The target is a bacterial BMC domain-containing protein, from a family known for building the shells of bacterial microcompartments. Its binding site spans a largely nonpolar sheet face, with a glutamate and a histidine among its strands, and the adjoining loop and C-terminal helix.

Target sequence: MSSEAIGLIETKGLVAQIEASDAMLKAANVTLVDQIQIGGAFITTVIQGDIGSVRAAVDAGAAAASQIGELVGAHVIARPSEGLMANFI

Starting binder, a helical miniprotein of 71 residues: SRAERSARALRRVGEQVERGELPVSEVRRKSREAGLPEELIDDVMEVLEGLSRSAAVIVLNIFANWIEELQ

The predicted pose of the binder on its target:
């Protein structure tokens, strides 16, 4: 079953990402989908869940990352509407 | 299918961004050239604004995965 939203938290540094990821998973019923390091010290964690849970998790993770280290960005991405998706059938 | 073609196009664009061959500012143009629907391109670009290059690559792959789930 597909989830309704994706959340992303990008940090500079592993320590901030560990704290952000821990906070996200504790704050709401979300699933960690992926954790990606693209170049240098930048790490992005991706979570999935319903929109409300993802919003709560991302808010908590962003707060934790900001307290510990460098938060680069935090984003919530809602699954496109059924009307838009129907254009691909 | 149309969904499969759109997903492949998004992943190809994401690979170009990841390799440094395509700046994020050019994603709209490249996506249009690849034949992606304008409505999808609009949604993708709204999310990409303000993202780092690495986050942009992740987003492009997420949209591709969502499109493939239509099949």
């Amino acid at each position: 079953m597909s989830s309704e939203a994706i959340g992303l938290i990008e940090t500079k540094g592993l320590v901030a990402q560990i704290e952000a990821s821990d906070a996200m998973l504790k704050a709401a019923n979300v699933t960690l989908v992926d954790q990606i390091q693209i170049g240098g010290a930048f790490i992005t964690t991706v979570i999935q869940g319903d929109i409300g849970s993802v919003r709560a998790a991302v808010d908590a993770g962003a707060a934790a990352a900001s307290q510990i280290g460098e938060l680069v960005g935090a984003h919530v991405i809602a699954r496109p509407s059924e009307g838009l998706m129907a254009n691909f059938i | 299918s149309r969904a499969e073609r759109s997903a492949r196009a998004l992943r190809r664009v994401g690979e170009q961004v990841e390799r440094g061959e395509l700046p994020v500012s050019e994603v709209r143009r490249k996506s249009r050239e690849a034949g992606l629907p304008e409505e999808l391109i609009d949604d993708v670009m709204e999310v990409l604004e303000g993202l780092s290059r690495s986050a942009a690559v992740i987003v492009l792959n997420i949209f591709a995965n969502w499109i493939e789930e239509l099949q």

All structures and outcomes here were computed, so each statement about binding is a prediction from a modeled interface.

At the start, the binder's fourth helix lay across the sheet, with Ile58, Ile62 and Trp66 against nonpolar target residues. Binder Ser52 and Ser54 hydrogen-bonded to target Glu10, and binder Glu69 formed a salt bridge with target Arg79. Each round altered the current lead, initially this design, and was compared with it.

Round 1 introduced Val47Pro into the binder's third helix. It was predicted to be neutral and was not kept. Proline rested against target Ile77 as valine had, suggesting that either compact side chain could serve.

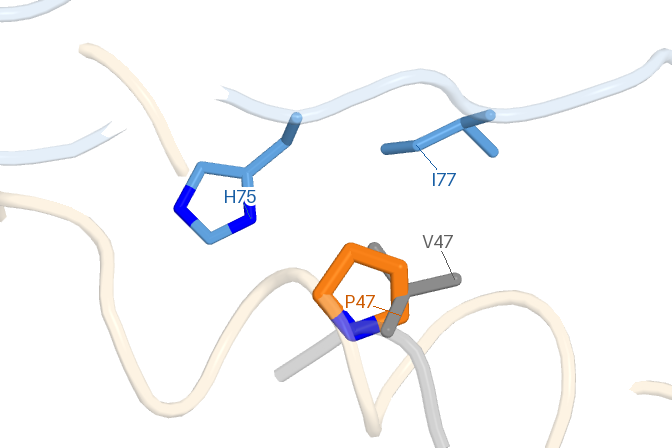
Val47Pro near target His75 and Ile77, with the old side chain gray, the new one orange and target residues blue. The close-ups each come from a single predicted structure, whose polar contacts are dashed; some don't hold up in repeat predictions, and the text doesn't count them.

Round 2 combined Ser6Thr+Asp43Ser, in the first and third helices. The predicted effect was positive, and this became the current lead. Neither original residue had steadily touched the target, but Thr6 now reached target Ile89 and Ser43 met target Phe88. An added methyl group and a removed charge could both suit this nonpolar tail, though their contributions were not separated.

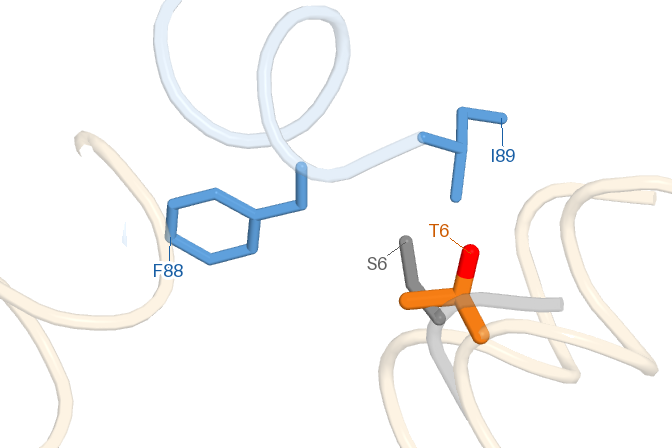
Ser6Thr with target Phe88 and Ile89.

In round 3, Leu51Met changed the loop before the fourth helix. The variant was predicted to bind more tightly and was carried forward. Both residues lay against target His75, so the contacts offered no clear explanation, although flexible methionine may have fitted the ring better.

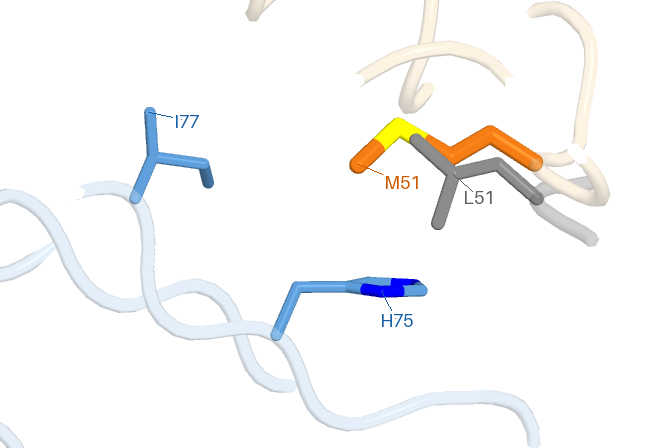
Leu51Met with target His75 and Ile77.

Ser54Asn, early in the fourth helix, followed in round 4. It was predicted to boost binding and was retained. Like serine, asparagine hydrogen-bonded to target Glu10 and touched target Ile38. In later models it also bonded to the backbone of Ile38, a possible advantage of the longer amide.

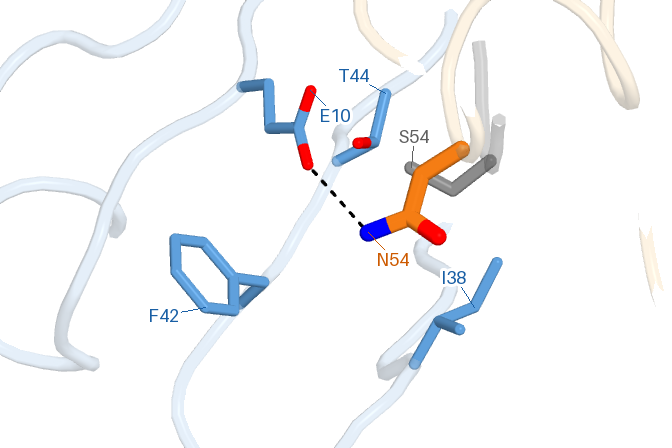
Ser54Asn with target Glu10, Ile38, Phe42 and Thr44.

Round 5 placed Ala3Ile in the first helix. It was predicted to be deleterious and was dropped. Alanine had sat against target Ile89, which isoleucine only grazed, and binder Phe63 and Ile67 lost target Phe88. The rigid, branched side chain may have shifted the target's tail.

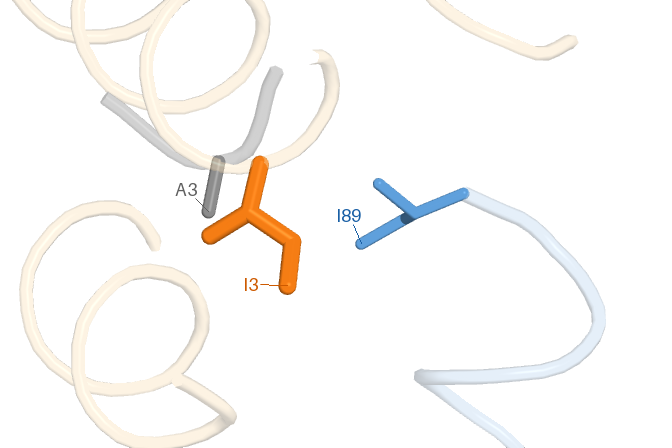
Ala3Ile beside target Ile89.

Round 6 tried Ala3Lys at the same position. The predicted effect was negligible, and alanine stayed. Lysine preserved the contact with target Ile89, suggesting that a long side chain was tolerated if it could bend away.

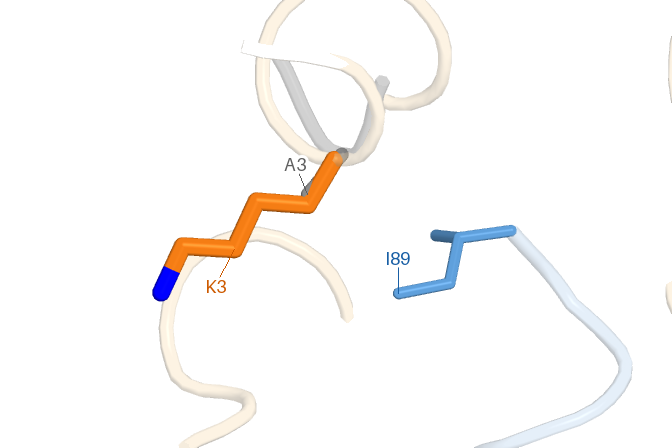
Ala3Lys beside target Ile89.

Round 7 paired Val47Ser+Val57Ile. The pair was predicted to be beneficial and entered the current lead. Ser47 still touched target Ile77, which binder Val59 now met as well. In the fourth helix, Ile57 reached target Ile38, where valine had no steady contact in the preceding lead. The extra nonpolar reach may have helped, but neither substitution was tested alone.

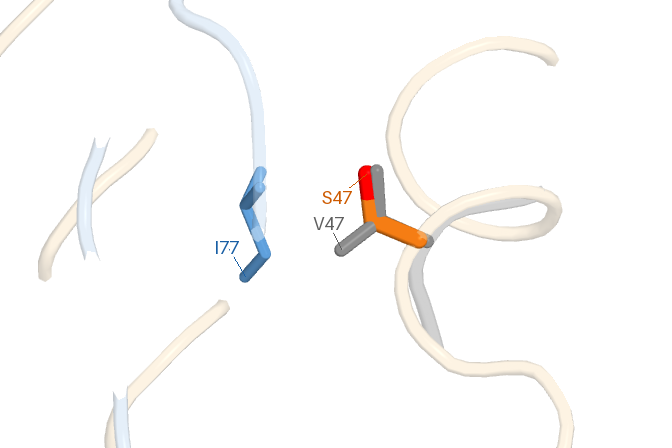
Val47Ser beside target Ile77.

Round 8 made Ile62Tyr+Trp66Met in the fourth helix. The design was predicted to bind far more weakly and was discarded. Tyr62 kept target Ile6, added Ile77 and hydrogen-bonded to the backbone of Glu4. However, Trp66 had spanned target Ile6, Ile77, Arg79, Pro80 and Met85, whereas methionine held only Arg79 and Pro80. Losing the broad ring was a plausible cause, though tyrosine may have contributed.

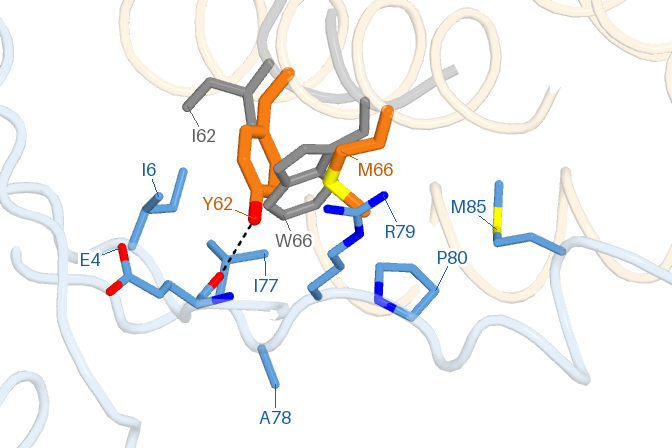
Ile62Tyr+Trp66Met with target Glu4, Ile6, Ile77, Arg79, Pro80 and Met85.

Round 9 brought Glu39Trp+Leu40Glu to the third helix. The predicted effect was strongly negative, so the lead stood. Trp39 kept target Asn87 but lost Phe88, while Glu40 put a charge against that ring in place of leucine. Binder Ser43 and Phe63 also lost Phe88, suggesting that its nonpolar surroundings had been disrupted.

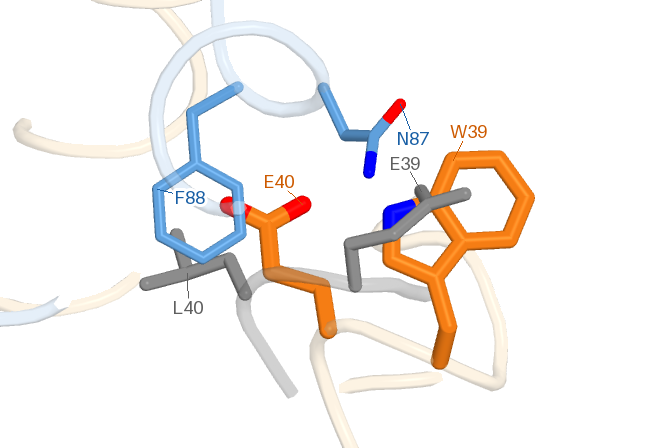
Glu39Trp+Leu40Glu with target Asn87 and Phe88.

Ser43Gln+Asn54Ala+Ile58Leu+Ile62Ser made up round 10. The set was predicted to diminish binding severely and was rejected. The original residues had engaged the target at Phe88, at Glu10, and across the sheet at Ile6, Leu8, Ile36, Ile38 and Thr44. The variant could not be placed reliably on the target, so its contacts were unknown and no single substitution could be blamed.

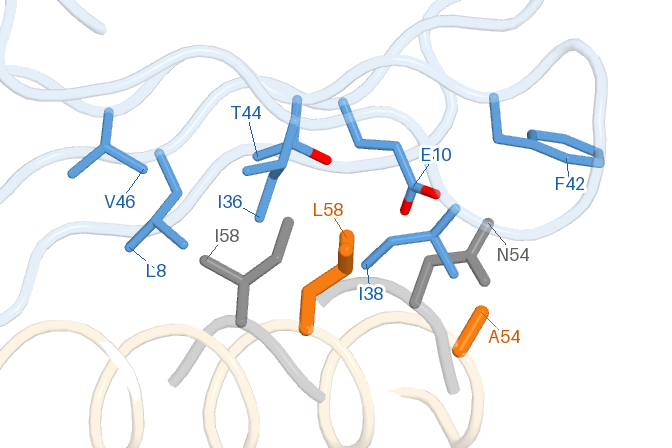
Asn54Ala and Ile58Leu with target Leu8, Glu10, Ile36, Ile38 and Thr44.

Round 11 tested Arg2Val+Glu39Tyr+Leu40Ile+Asn54Arg. It was predicted to bind more weakly and was not adopted. Arg54 exchanged asparagine's hydrogen bonds for a salt bridge with target Glu10 and reached target Phe42. Tyr39 traded target Asn87 for Leu84 and Met85, and Ile40 moved from target Phe88 to Met85. Val2 kept target Ile89, but binder Ala3 and Thr6 lost it. The rearranged tail contacts may have outweighed any gain.

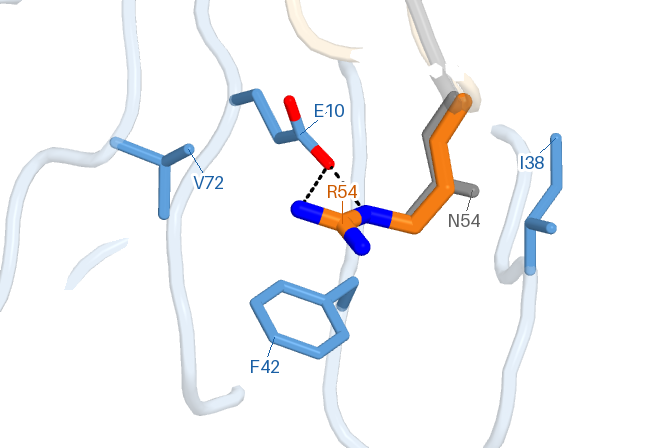
Asn54Arg with target Glu10, Ile38, Phe42 and Val72.

In round 12, Asn65Asp added a charge to the fourth helix. It was predicted to be neutral and was left out. Neither residue made steady contact with the target, consistent with a position outside the interface.

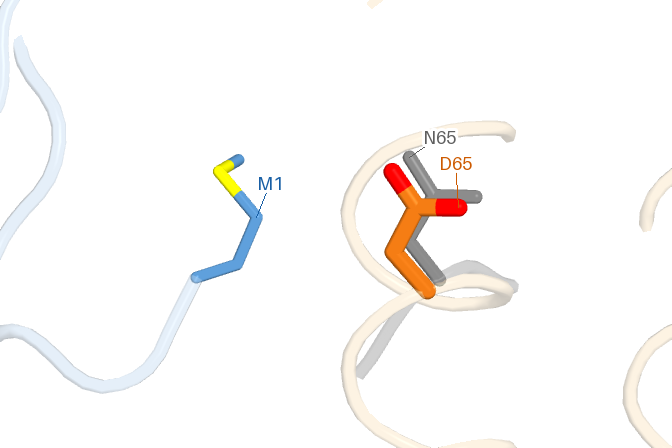
Asn65Asp with target Met1.

Round 13 examined Ala55Leu in the same helix. Predicted binding was essentially unchanged, and the lead remained. Alanine had only skimmed target Leu8, Glu10 and His75, while leucine settled against Leu8, Glu10 and Thr44. Crowding the charged glutamate may have offset the added nonpolar contact.

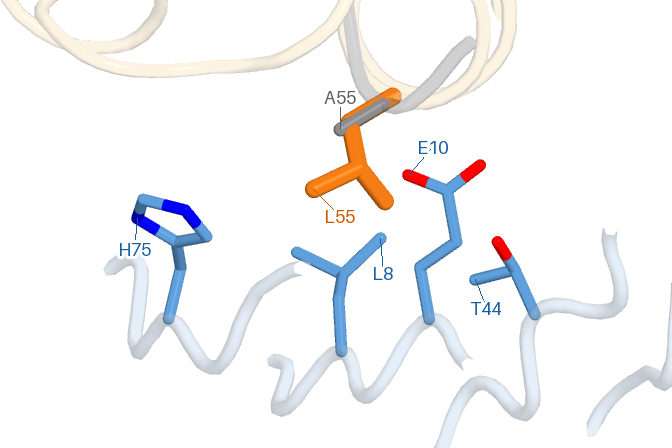
Ala55Leu with target Leu8, Glu10, Thr44 and His75.

Round 14 revisited that substitution within Pro23Arg+Ala55Leu+Val59Ala+Ile67Val. The combination was predicted to boost binding and became the current lead. Leu55 now also reached target Gly73, while Ala59 gave up target Leu8 and largely withdrew from Ile77, which binder Phe63 picked up. Val67 kept target Phe88, and loop position 23 stayed off the interface. Since Ala55Leu alone had been neutral, the gain apparently needed at least one companion, perhaps Ala59 making room for leucine.

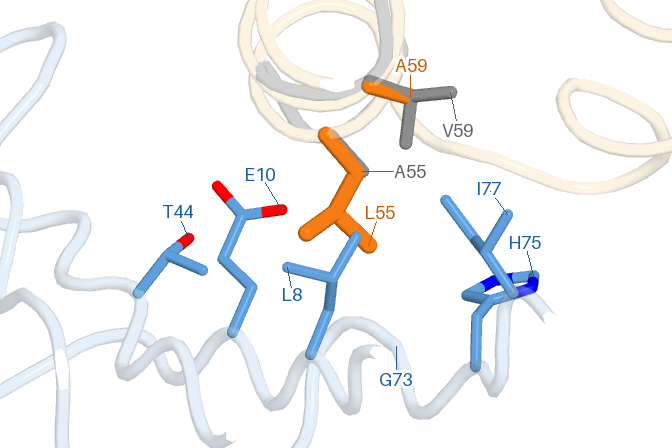
Ala55Leu and Val59Ala with target Leu8, Glu10, Thr44, Gly73, His75 and Ile77.

Round 15 made the single substitution Ser47Gly. It was predicted to be strongly deleterious, and serine stayed. Glycine scarcely reached target Ile77, and binder Ser43 and Phe63 lost target Phe88. Valine, proline and serine had all maintained the Ile77 contact, so a side chain seemed necessary, and glycine's flexibility may also have loosened the helix.

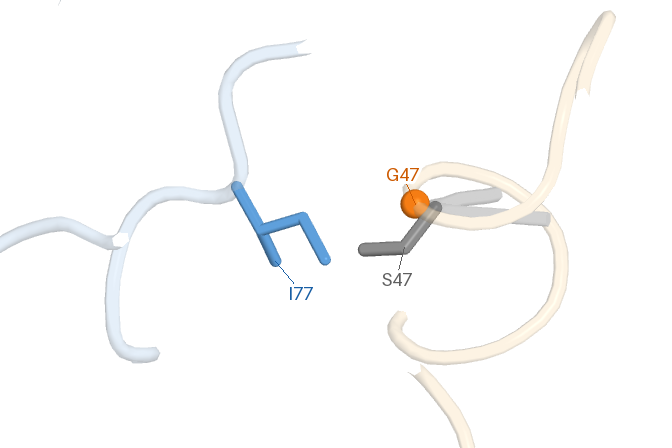
Ser47Gly beside target Ile77.

Trp66Tyr was the subject of round 16. The predicted effect was sharply negative, and tryptophan was kept. Like methionine earlier, tyrosine retained target Arg79 and Pro80 but lost Ile6, Ile77 and Met85. This isolated substitution suggested that aromatic character alone was insufficient and that the larger indole was needed to bridge sheet and tail.

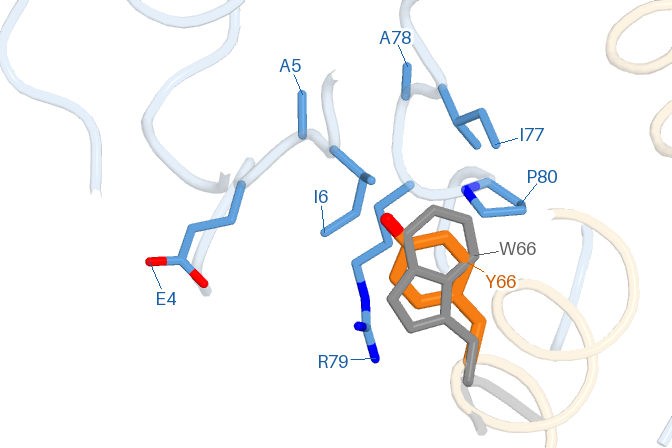
Trp66Tyr with target Ile6, Ile77, Arg79 and Pro80.

Round 17 joined Ser52Asn+Asn54Arg. The pair was predicted to be neutral and was not taken up. Asn52 preserved serine's hydrogen bond to target Glu10. Arg54 gained a salt bridge there and touched target Phe42, but gave up the bond to the target's Ile38 backbone, apparently an even trade. This hinted that the predicted loss in round 11 arose from the other substitutions.

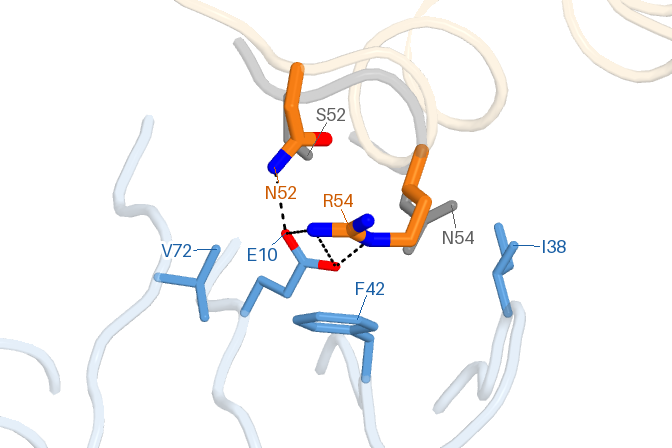
Ser52Asn+Asn54Arg with target Glu10, Ile38, Phe42 and Val72.

Round 18 applied Arg2Glu+Thr6Ser+Glu39Asp+Glu49Gln. The variant was predicted to bind more weakly and was set aside. Binder positions 2 and 6 both lost target Ile89. Glu39 had touched target Leu84, Asn87 and Phe88, but aspartate merely brushed Leu84, while position 49 remained marginal to target His75. Shorter side chains probably loosened the hold on the tail, though none was tested separately.

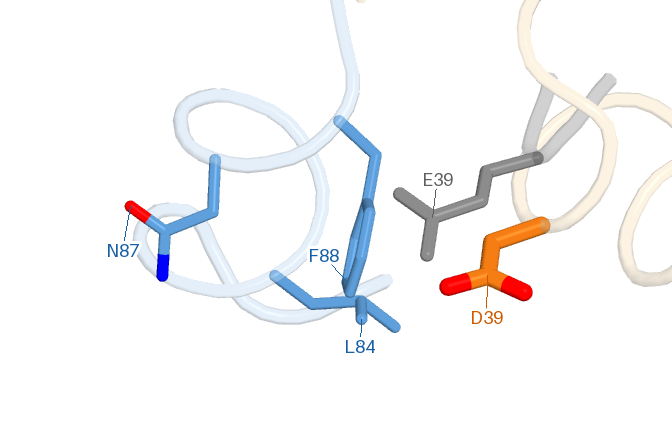
Glu39Asp with target Leu84, Asn87 and Phe88.

The best design overall was the lead from round 14, which had a confidently modeled interface and was predicted to bind far more tightly than the start. It carried Ser6Thr+Pro23Arg+Asp43Ser+Val47Ser+Leu51Met+Ser54Asn+Ala55Leu+Val57Ile+Val59Ala+Ile67Val.

Final sequence: SRAERTARALRRVGEQVERGELRVSEVRRKSREAGLPEELIDSVMESLEGMSRNLAIIALNIFANWVEELQ

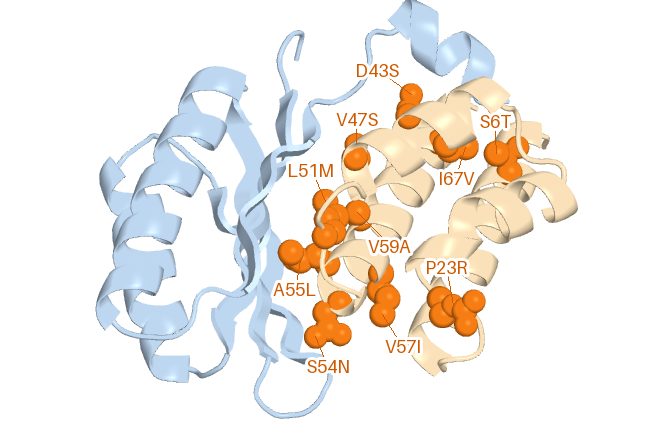
The final complex, with the target pale blue, the binder pale orange and side chains that differ from the start as orange spheres.

For this target, the predictions favored a binder that covered the sheet while holding the C-terminal tail. Binder Trp66 linked the two, with Glu69 pairing with target Arg79 nearby. Nonpolar Ile58 and Ile62 covered the sheet, joined by Leu55 in the company of a small Ala59. Methionine at binder position 51 suited target His75, and a compact side chain at 47 suited target Ile77. Target Glu10 was best served by hydrogen-bond donors at 52 and 54, with asparagine preferred to serine at 54.

At the tail, the favored design surrounded target Phe88 with binder Leu40, Phe63, Val67, a small uncharged Ser43 and the stem of Glu39. Binder Arg2, Ala3, Thr6 and Leu70 met target Ile89. The predictions argued against a smaller residue at 66, glycine at 47 and isoleucine at 3. With less certainty, because the substitutions came in groups, they also disfavored an acid at 40, bulky aromatics at 39, shorter side chains at 2, 6 and 39, and removing the donor at 54 together with the nonpolar bulk at 62.